# Nanobody mutations against a Hortaea werneckii CHRD domain-containing protein

The target is a CHRD domain-containing protein from Hortaea werneckii, possibly a single domain of it.

Target sequence: MQGAKGFYEYGINSKEDYICWNIVLENFRGDYQSPADTATHIHEAPKGKSGPPRLAFPNPVPVGDGKKRISIGCMMGPFETGVISNGQDTAAGFKVKQIEDNPSAFFTDVHSSLAVPGAVRGQLS

Starting nanobody, numbered sequentially along the chain: QVQLQESGGGLVQAGGSLRLSCAASGSISNIAIMDWDRQAPGKQRELVATIFLTGRTYYADSVKGRFTISRDNAKNTVYLQMNSLKPEDTAVYYCNAYVPVRGKPAPSYWGQGTQVTVSS

This is the structural model for those sequences.
Amino acid sequence: MQGAKGFYEYGINSKEDYICWNIVLENFRGDYQSPADTATHIHEAPKGKSGPPRLAFPNPVPVGDGKKRISIGCMMGPFETGVISNGQDTAAGFKVKQIEDNPSAFFTDVHSSLAVPGAVRGQLS
Amino acid sequence: QVQLQESGGGLVQAGGSLRLSCAASGSISNIAIMDWDRQAPGKQRELVATIFLTGRTYYADSVKGRFTISRDNAKNTVYLQMNSLKPEDTAVYYCNAYVPVRGKPAPSYWGQGTQVTVSS
């Protein structure tokens, strides 16, 4: 999505299998739209490729004067995304240690009605 | 249950400094992220700064370079060092904590707030 920008910061505890996030969006347009439980995800894919969602976060909500949207929180596994592939939720068996071990295999995105593959995208490394 | 107690607010002249504290008590072994929010009269609450258990931080653009969030894990206390204060920093400042829970986004816990007033 042209003009939209995202900031993504995560804290991972692989021993307890939890992740905390701070997601800030600017200039997001359209409605959140995704077959998953939410439209704000970490996907498993190499840079430039598509792949399954492994985490679904609460969608960022407007704050302050409404120019920014923010989602902050923490979540402990087992995880679910609401997307079913081959009879299983795409988060089935996923552990946050997998991000810790290979962060470049994952990216954050936020899906909108105007840019279905992802309105704002950032590889974790 | 997590209880949060803010302190350190007060009246200060523009250009001055204050240090806010937020002490956590109760079931605090699982607090993974803490932040400071503020709410000025007639405005929506806004995020000021965030600190993760790992020490990573985030700052709102309006305070970046002037405010510093830090954490003393031994005392279960988070601080907000506020320098070069401006009248637009006047607000009630709230401390907030997130505790991970299984399979869903964590509930957050809030303090009662502490007033910061910056006079010109």
């Amino acid at each position: 999505m042209q003009g939209a920008k995202g900031f993504y910061e995560y804290g991972i505890n692989s021993k307890e299998d939890y992740i905390c996030w701070n997601i800030v969006l600017e200039n997001f347009r359209g409605d959140y739209q995704s077959p998953a439980d939410t439209a704000t995800h970490i996907h498993e894919a190499p840079k430039g490729k598509s792949g399954p969602p492994r985490l679904a976060f609460p969608n960022p909500v407007p704050v302050g004067d409404g120019k920014k949207r923010i989602s902050i929180g923490c979540m402990m596994g087992p995880f679910e995304t609401g997307v079913i592939s081959n009879g299983q939720d795409t988060a089935a068996g996923f552990k946050v240690k997998q991000i810790e071990d290979n962060p470049s295999a994952f990216f954050t995105d936020v899906h909108s009605s105007l840019a279905v593959p992802g309105a704002v995208r950032g590889q974790l490394s | 249950q997590v209880q949060l107690q803010e302190s350190g607010g007060g009246l200060v002249q523009a250009g001055g400094s204050l240090r806010l504290s937020c002490a956590a008590s109760g079931s605090i072994s699982n607090i993974a992220i803490m932040d400071w929010d503020r709410q000025a009269p007639g405005k929506q609450r806004e995020l000021v700064a965030t600190i993760f258990l790992t020490g990573r931080t985030y700052y709102a653009d309006s305070v970046k370079g002037r405010f510093t969030i830090s954490r003393d894990n031994a005392k279960n206390t988070v601080y907000l060092q506020m320098n070069s204060l401006k009248p637009e920093d006047t607000a009630v400042y709230y401390c907030n904590a997130y505790v991970p829970v299984r399979g869903k986004p964590a509930p957050s816990y809030w303090g009662q707030g502490t007033q910061v007033t910056v006079s010109s």

Every structure and binding outcome here was computed, and nothing was measured.

## 1. Pro105Asp

Pro105Asp ranked worse than the starting design, which remained the reference. In the nanobody's CDR3, Pro105 had rested against target Pro58, whereas the aspartate variant could not be placed reliably. Replacing a rigid, nonpolar ring with a charge may have cost both that contact and the loop's shape.

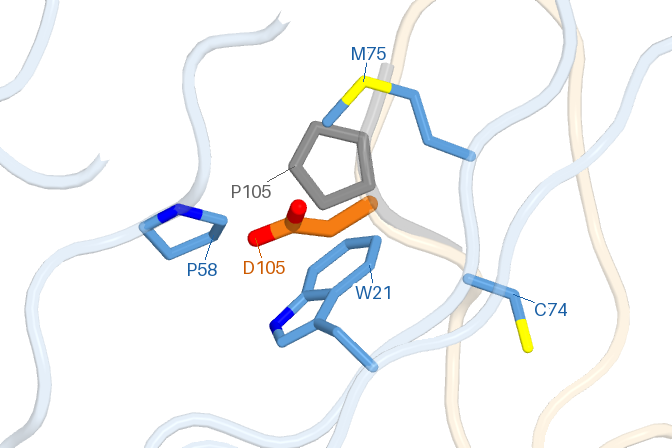
Pro105Asp beside target Trp21, Pro58, Cys74 and Met75, with the old side chain gray, the new one orange and target residues blue. Each close-up shows one of several predicted models, with close polar atoms joined by dashes; the text counts only contacts that most of the models share.

## 2. Arg56Gly + Tyr98Ile + Val101Ala

Arg56Gly + Tyr98Ile + Val101Ala left computed binding about level and was not kept. CDR2 Arg56 had formed a salt bridge with target Glu9, which glycine only grazed. In CDR3, Tyr98 had covered target Ile72 and Gly73, while isoleucine met Gly73 and Cys74. Position 101 lost its backbone hydrogen bond to target Met76, but binder Arg102 gained contact there. The salt bridge therefore seemed dispensable, unless other changes offset its loss.

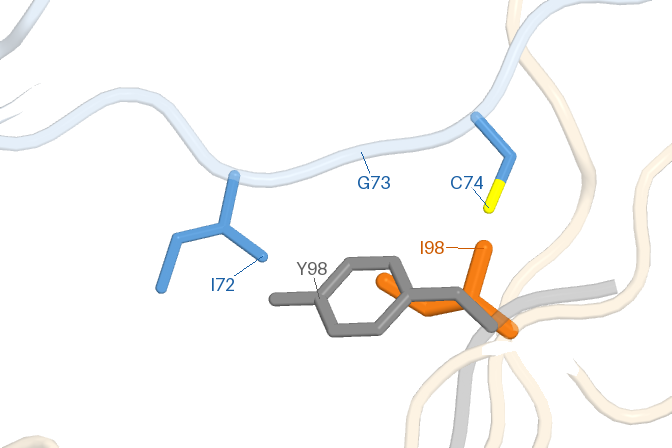
Tyr98Ile with target Ile72, Gly73 and Cys74.

## 3. Phe52Leu + Pro100Gly + Gly103Tyr

With Phe52Leu + Pro100Gly + Gly103Tyr, computed binding went down. In the reference, CDR2 Phe52 lay across target Glu9, Gly11, Cys20, Trp21 and Asn22. CDR3 Pro100 touched target Tyr18, Cys74 and Met76, and Gly103 hydrogen-bonded to the Met76 backbone. No dependable complex emerged for the variant. Losing an aromatic face, loosening the loop or crowding a glycine site could each have been responsible.

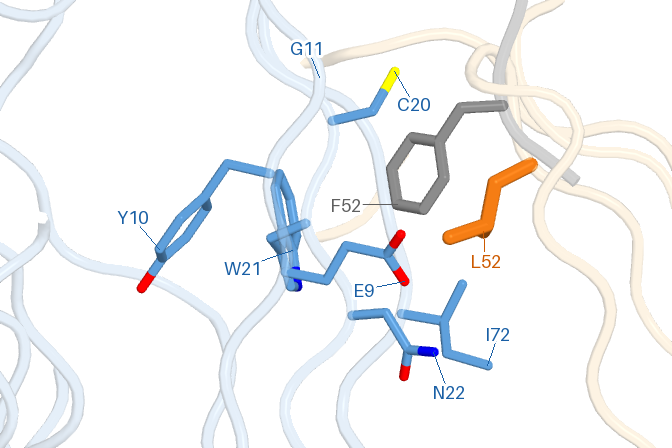
Phe52Leu among target Glu9, Gly11, Cys20, Trp21 and Asn22.

## 4. Ala32Gly + Ile33Met + Val101Ala

Ala32Gly + Ile33Met + Val101Ala was far superior by the score and became the reference. In CDR1, Ala32 had leaned on target Tyr18, which glycine merely brushed. Ile33 had contacted target Cys20 and Cys74, and the longer, flexible methionine also reached Ile72 and Gly73, plausibly filling this nonpolar patch better. Ala101 kept the backbone bond to Met76 this time.

Elsewhere, binder Tyr98 gained target Cys74 and Pro105 gained Trp21, while binder Ala106 lost its contact and backbone bond with Cys74. No single mutation could be credited.

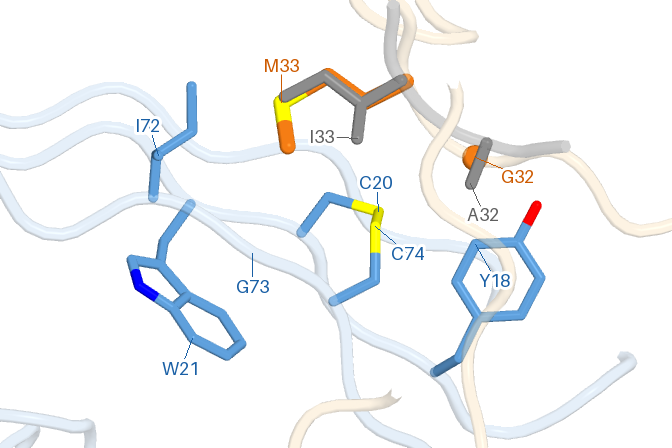
Ile33Met and Ala32Gly near target Tyr18, Cys20, Ile72, Gly73 and Cys74.

## 5. Ile31Met + Gly32Leu + Tyr98Val

Ile31Met + Gly32Leu + Tyr98Val ranked far lower than the new reference. CDR1 Ile31 and Gly32 had only skimmed the surface around target Tyr18, while Tyr98 covered the target strand from Ile72 to Cys74. The variant's position on the target was uncertain. Leucine may have been too bulky at 32, or valine too short at 98.

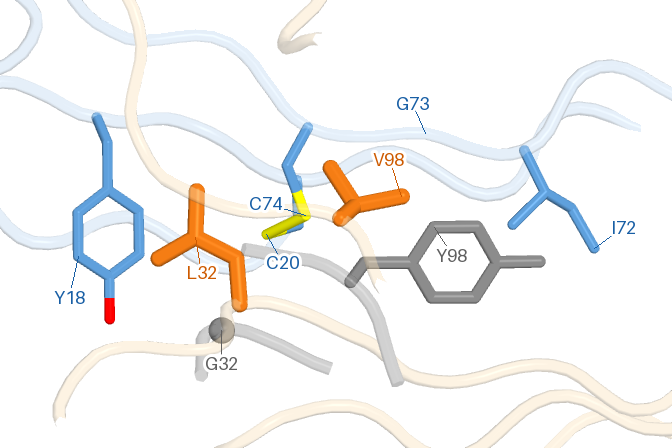
Gly32Leu and Tyr98Val with target Tyr18, Cys20, Ile72, Gly73 and Cys74.

## 6. Phe52Val + Tyr58Lys + Lys104Thr

Phe52Val + Tyr58Lys + Lys104Thr was expected to be a much weaker binder. Phe52 had spanned target residues 9–11 and 20–22, CDR2 Tyr58 had met target Phe7 and Val24, and CDR3 Lys104 had made only glancing contact with Cys74 and Met75. The prediction gave no trustworthy arrangement. Valine probably could not cover phenylalanine's footprint, though the charge at 58 may also have hurt.

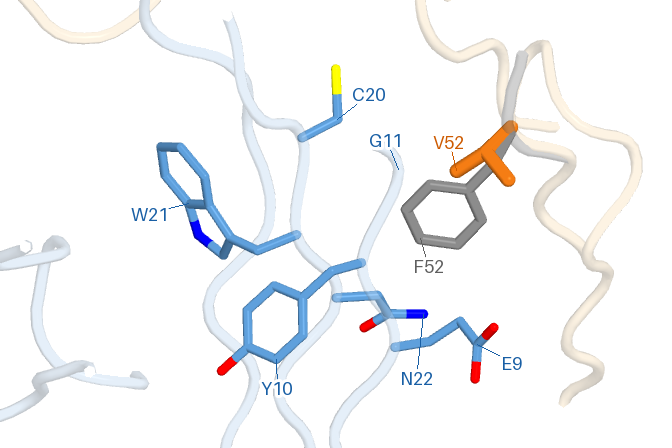
Phe52Val, laid onto the earlier design's pose, with target Glu9, Gly11, Cys20, Trp21 and Asn22.

## 7. Tyr98Ile

Tyr98Ile alone was inferior by the score. Isoleucine retained target Gly73 and Cys74 but lost Ile72. Binder Pro105 also left target Trp21, while Ala106 regained Cys74. In this background, the smaller side chain apparently covered the strand less well than the aromatic ring.

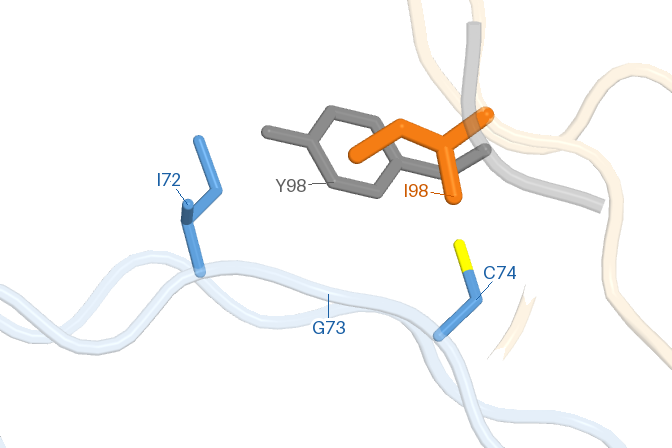
Tyr98Ile against target Ile72, Gly73 and Cys74.

## 8. Phe52Tyr

Phe52Tyr sent computed binding sharply down. Phenylalanine had fitted against the target strands carrying Gly11 and Cys20, but with tyrosine no convincing binding mode was found. The only difference was a hydroxyl, suggesting that this site lacked either room or a hydrogen-bonding partner for it.

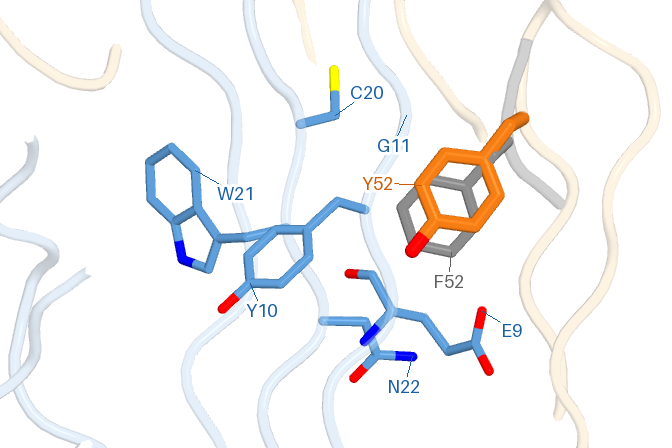
Phe52Tyr beside target Glu9, Gly11, Cys20, Trp21 and Asn22.

## 9. Asn30Asp + Phe52Tyr + Tyr98Lys

Asn30Asp + Phe52Tyr + Tyr98Lys ranked far worse, and its placement was unresolved. CDR1 Asn30 had sat lightly against target Glu16 and Tyr18, so aspartate risked repulsion from the glutamate. Lysine at 98 put a charge where tyrosine had covered an uncharged strand. Since Phe52Tyr alone had already caused a large drop, little could be learned about either companion.

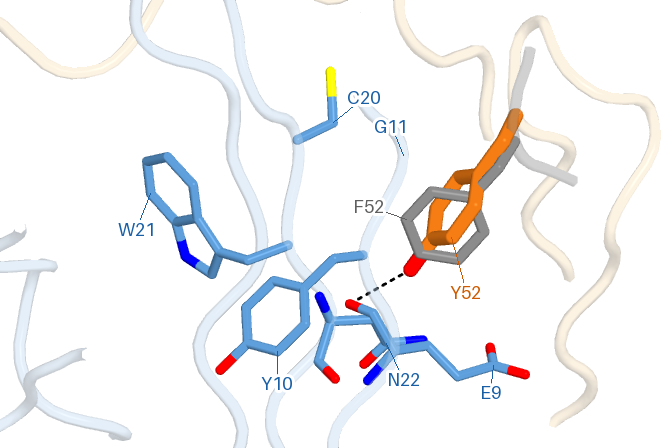
Phe52Tyr with target residues 9–11 and 20–22.

## 10. Asn30Ser + Pro100Arg + Gly103Val

For Asn30Ser + Pro100Arg + Gly103Val, computed binding fell steeply. Ser30 lost asparagine's faint contacts. Arg100 kept target Tyr18 and Met76 and formed a salt bridge with Glu16, but gave up Cys74, as did binder Tyr98. Val103 lost glycine's backbone bond to Met76. Binder Thr50 gained a hydrogen bond to target Asn22. The new polar interactions apparently could not make up for a poorer CDR3 fit along the target strand.

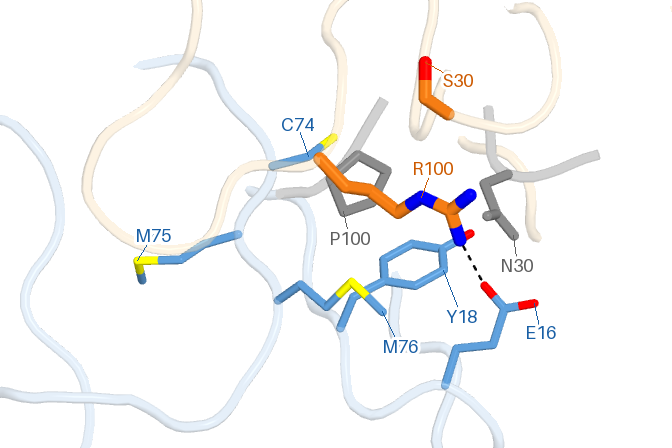
Pro100Arg and Asn30Ser near target Glu16, Tyr18, Cys74 and Met76.

## 11. Tyr58Val

Tyr58Val ranked higher and became the reference. Tyrosine had reached target Phe7 and Val24, whereas valine settled against Glu9 and Asn22. Binder Thr50 also hydrogen-bonded to Asn22. A compact side chain may have let CDR2 sit more snugly on the strands, and here the gain belonged to one mutation.

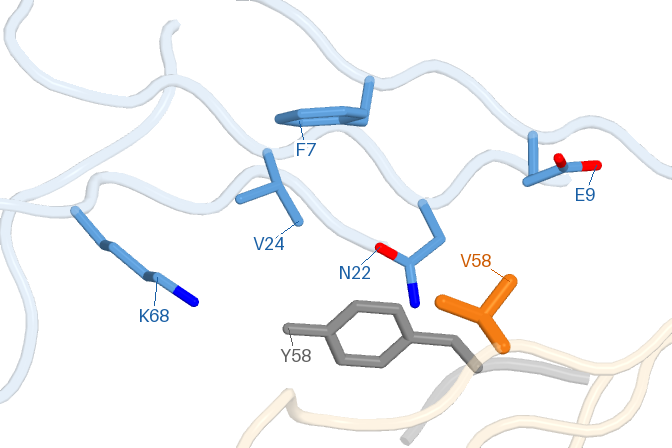
Tyr58Val with target Phe7, Glu9, Asn22 and Val24.

## 12. Leu53Ser + Tyr98Ile + Lys104Arg

Leu53Ser + Tyr98Ile + Lys104Arg was expected to be a stronger binder and was carried forward. CDR2 Leu53 had touched target Asn13, while serine's hydroxyl allowed a hydrogen bond to Tyr18. Ile98 now preserved tyrosine's contacts, including Ile72, and Arg104 stayed as peripheral as lysine. Binder Thr54 gained target Gly11 and Ala106 gained Cys74, while Met33 lost Ile72 and Pro105 lost Trp21.

Tyr98Ile had ranked lower alone in variant 7. Either the changed surroundings suited it, or its companions outweighed its cost.

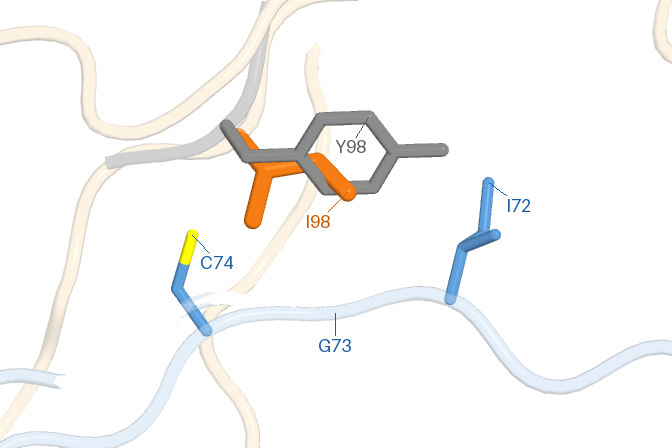
Tyr98Ile alongside target Ile72, Gly73 and Cys74.

## 13. Ile28Thr + Thr54Ser + Ala106Gly

Computed binding went up with Ile28Thr + Thr54Ser + Ala106Gly, making this variant the reference. CDR1 position 28 had no lasting target contact before or after, and Ser54 touched target Gly11 more lightly than threonine had. Gly106 gave up alanine's packing against Cys74 but kept the backbone bond, which the reference had recovered. Binder Pro100 gained target Met75, and Pro105 returned to Trp21. Removing a methyl group may have let CDR3 settle, although no mutation was isolated.

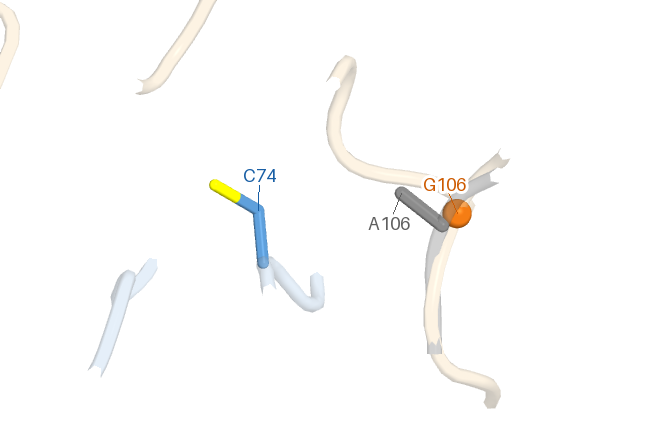
Ala106Gly next to target Cys74.

## 14. Pro100Asn + Pro105Trp + Gly106Val

Pro100Asn + Pro105Trp + Gly106Val was far inferior by the score. Pro100 had nestled against target Tyr18 and residues 74–76, Pro105 against Trp21 and Pro58, and Gly106 had bonded to the Cys74 backbone. The variant yielded no credible docked structure. Removing both prolines while adding bulk probably disturbed CDR3's shape.

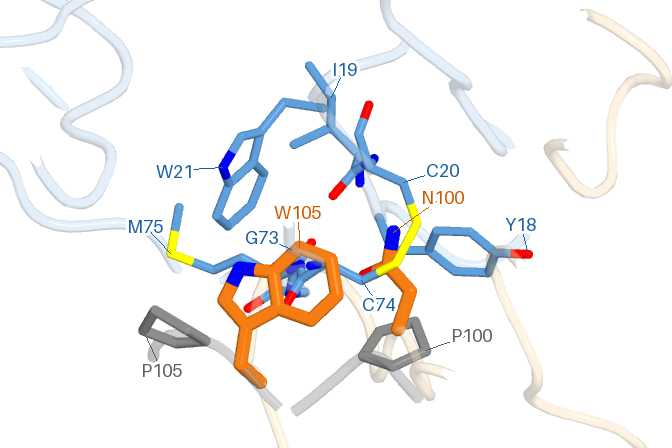
Pro105Trp and Pro100Asn, laid onto the earlier design's pose, with target Tyr18, Trp21, Cys74, Met75 and Met76.

## 15. Gly32Phe + Met33Lys + Ile98Leu

Gly32Phe + Met33Lys + Ile98Leu ranked much worse, with no well-defined complex. Gly32 had lightly touched target Tyr18, Cys20 and Cys74, Met33 had covered Cys20, Gly73 and Cys74, and Ile98 had lain along residues 72–74. Phenylalanine may have crowded the site, and lysine may have buried a charge. Leucine's effect could not be separated from theirs.

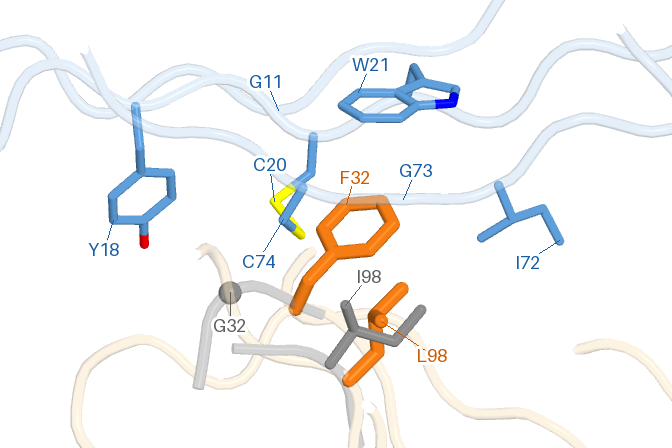
Gly32Phe and Ile98Leu near target Tyr18, Cys20, Ile72, Gly73 and Cys74.

## What the predictions favor

Variant 13 was the best design overall. It combined the mutations of variants 4, 11, 12 and 13, ranked far better than the start and had a confidently predicted interface.

Final sequence: QVQLQESGGGLVQAGGSLRLSCAASGSTSNIGMMDWDRQAPGKQRELVATIFSSGRTVYADSVKGRFTISRDNAKNTVYLQMNSLKPEDTAVYYCNAIVPARGRPGPSYWGQGTQVTVSS

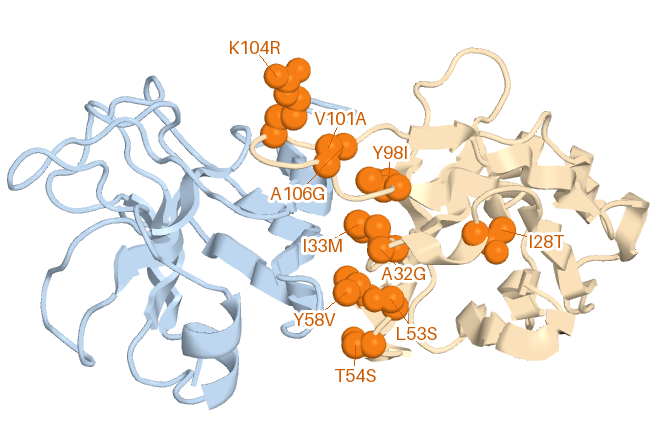
The final complex, with the target pale blue, the binder pale orange and side chains that differ from the start as orange spheres.

The predictions favored close, largely nonpolar coverage of the target's strands. Binder Phe52 lay over target residues 9–11, Cys20 and Trp21, while Met33 and a sizeable hydrophobic residue at 98 covered the patch formed by Cys20 and residues 72–74. Whether tyrosine or isoleucine served better at 98 was not settled in the final background. Small residues suited binder positions 32 and 58.

In CDR3, the favored design kept Pro100 against target Tyr18 and residues 74–76, and Pro105 against Trp21 and Pro58. Small Ala101, Gly103 and Gly106 made backbone bonds to Met76 and Cys74. Polar support came from binder Thr50 and Ser53, bonded to target Asn22 and Tyr18, and from salt bridges joining binder Arg56 to Glu9 and Asp61 to Lys68.

The clearest changes to avoid were tyrosine at 52 and aspartate at 105, each tested alone. With less certainty, because they came in combinations, the predictions also disfavored smaller residues at 52, bulk at 32, 103 or 106, charges at 33 or 98, and replacing Pro100.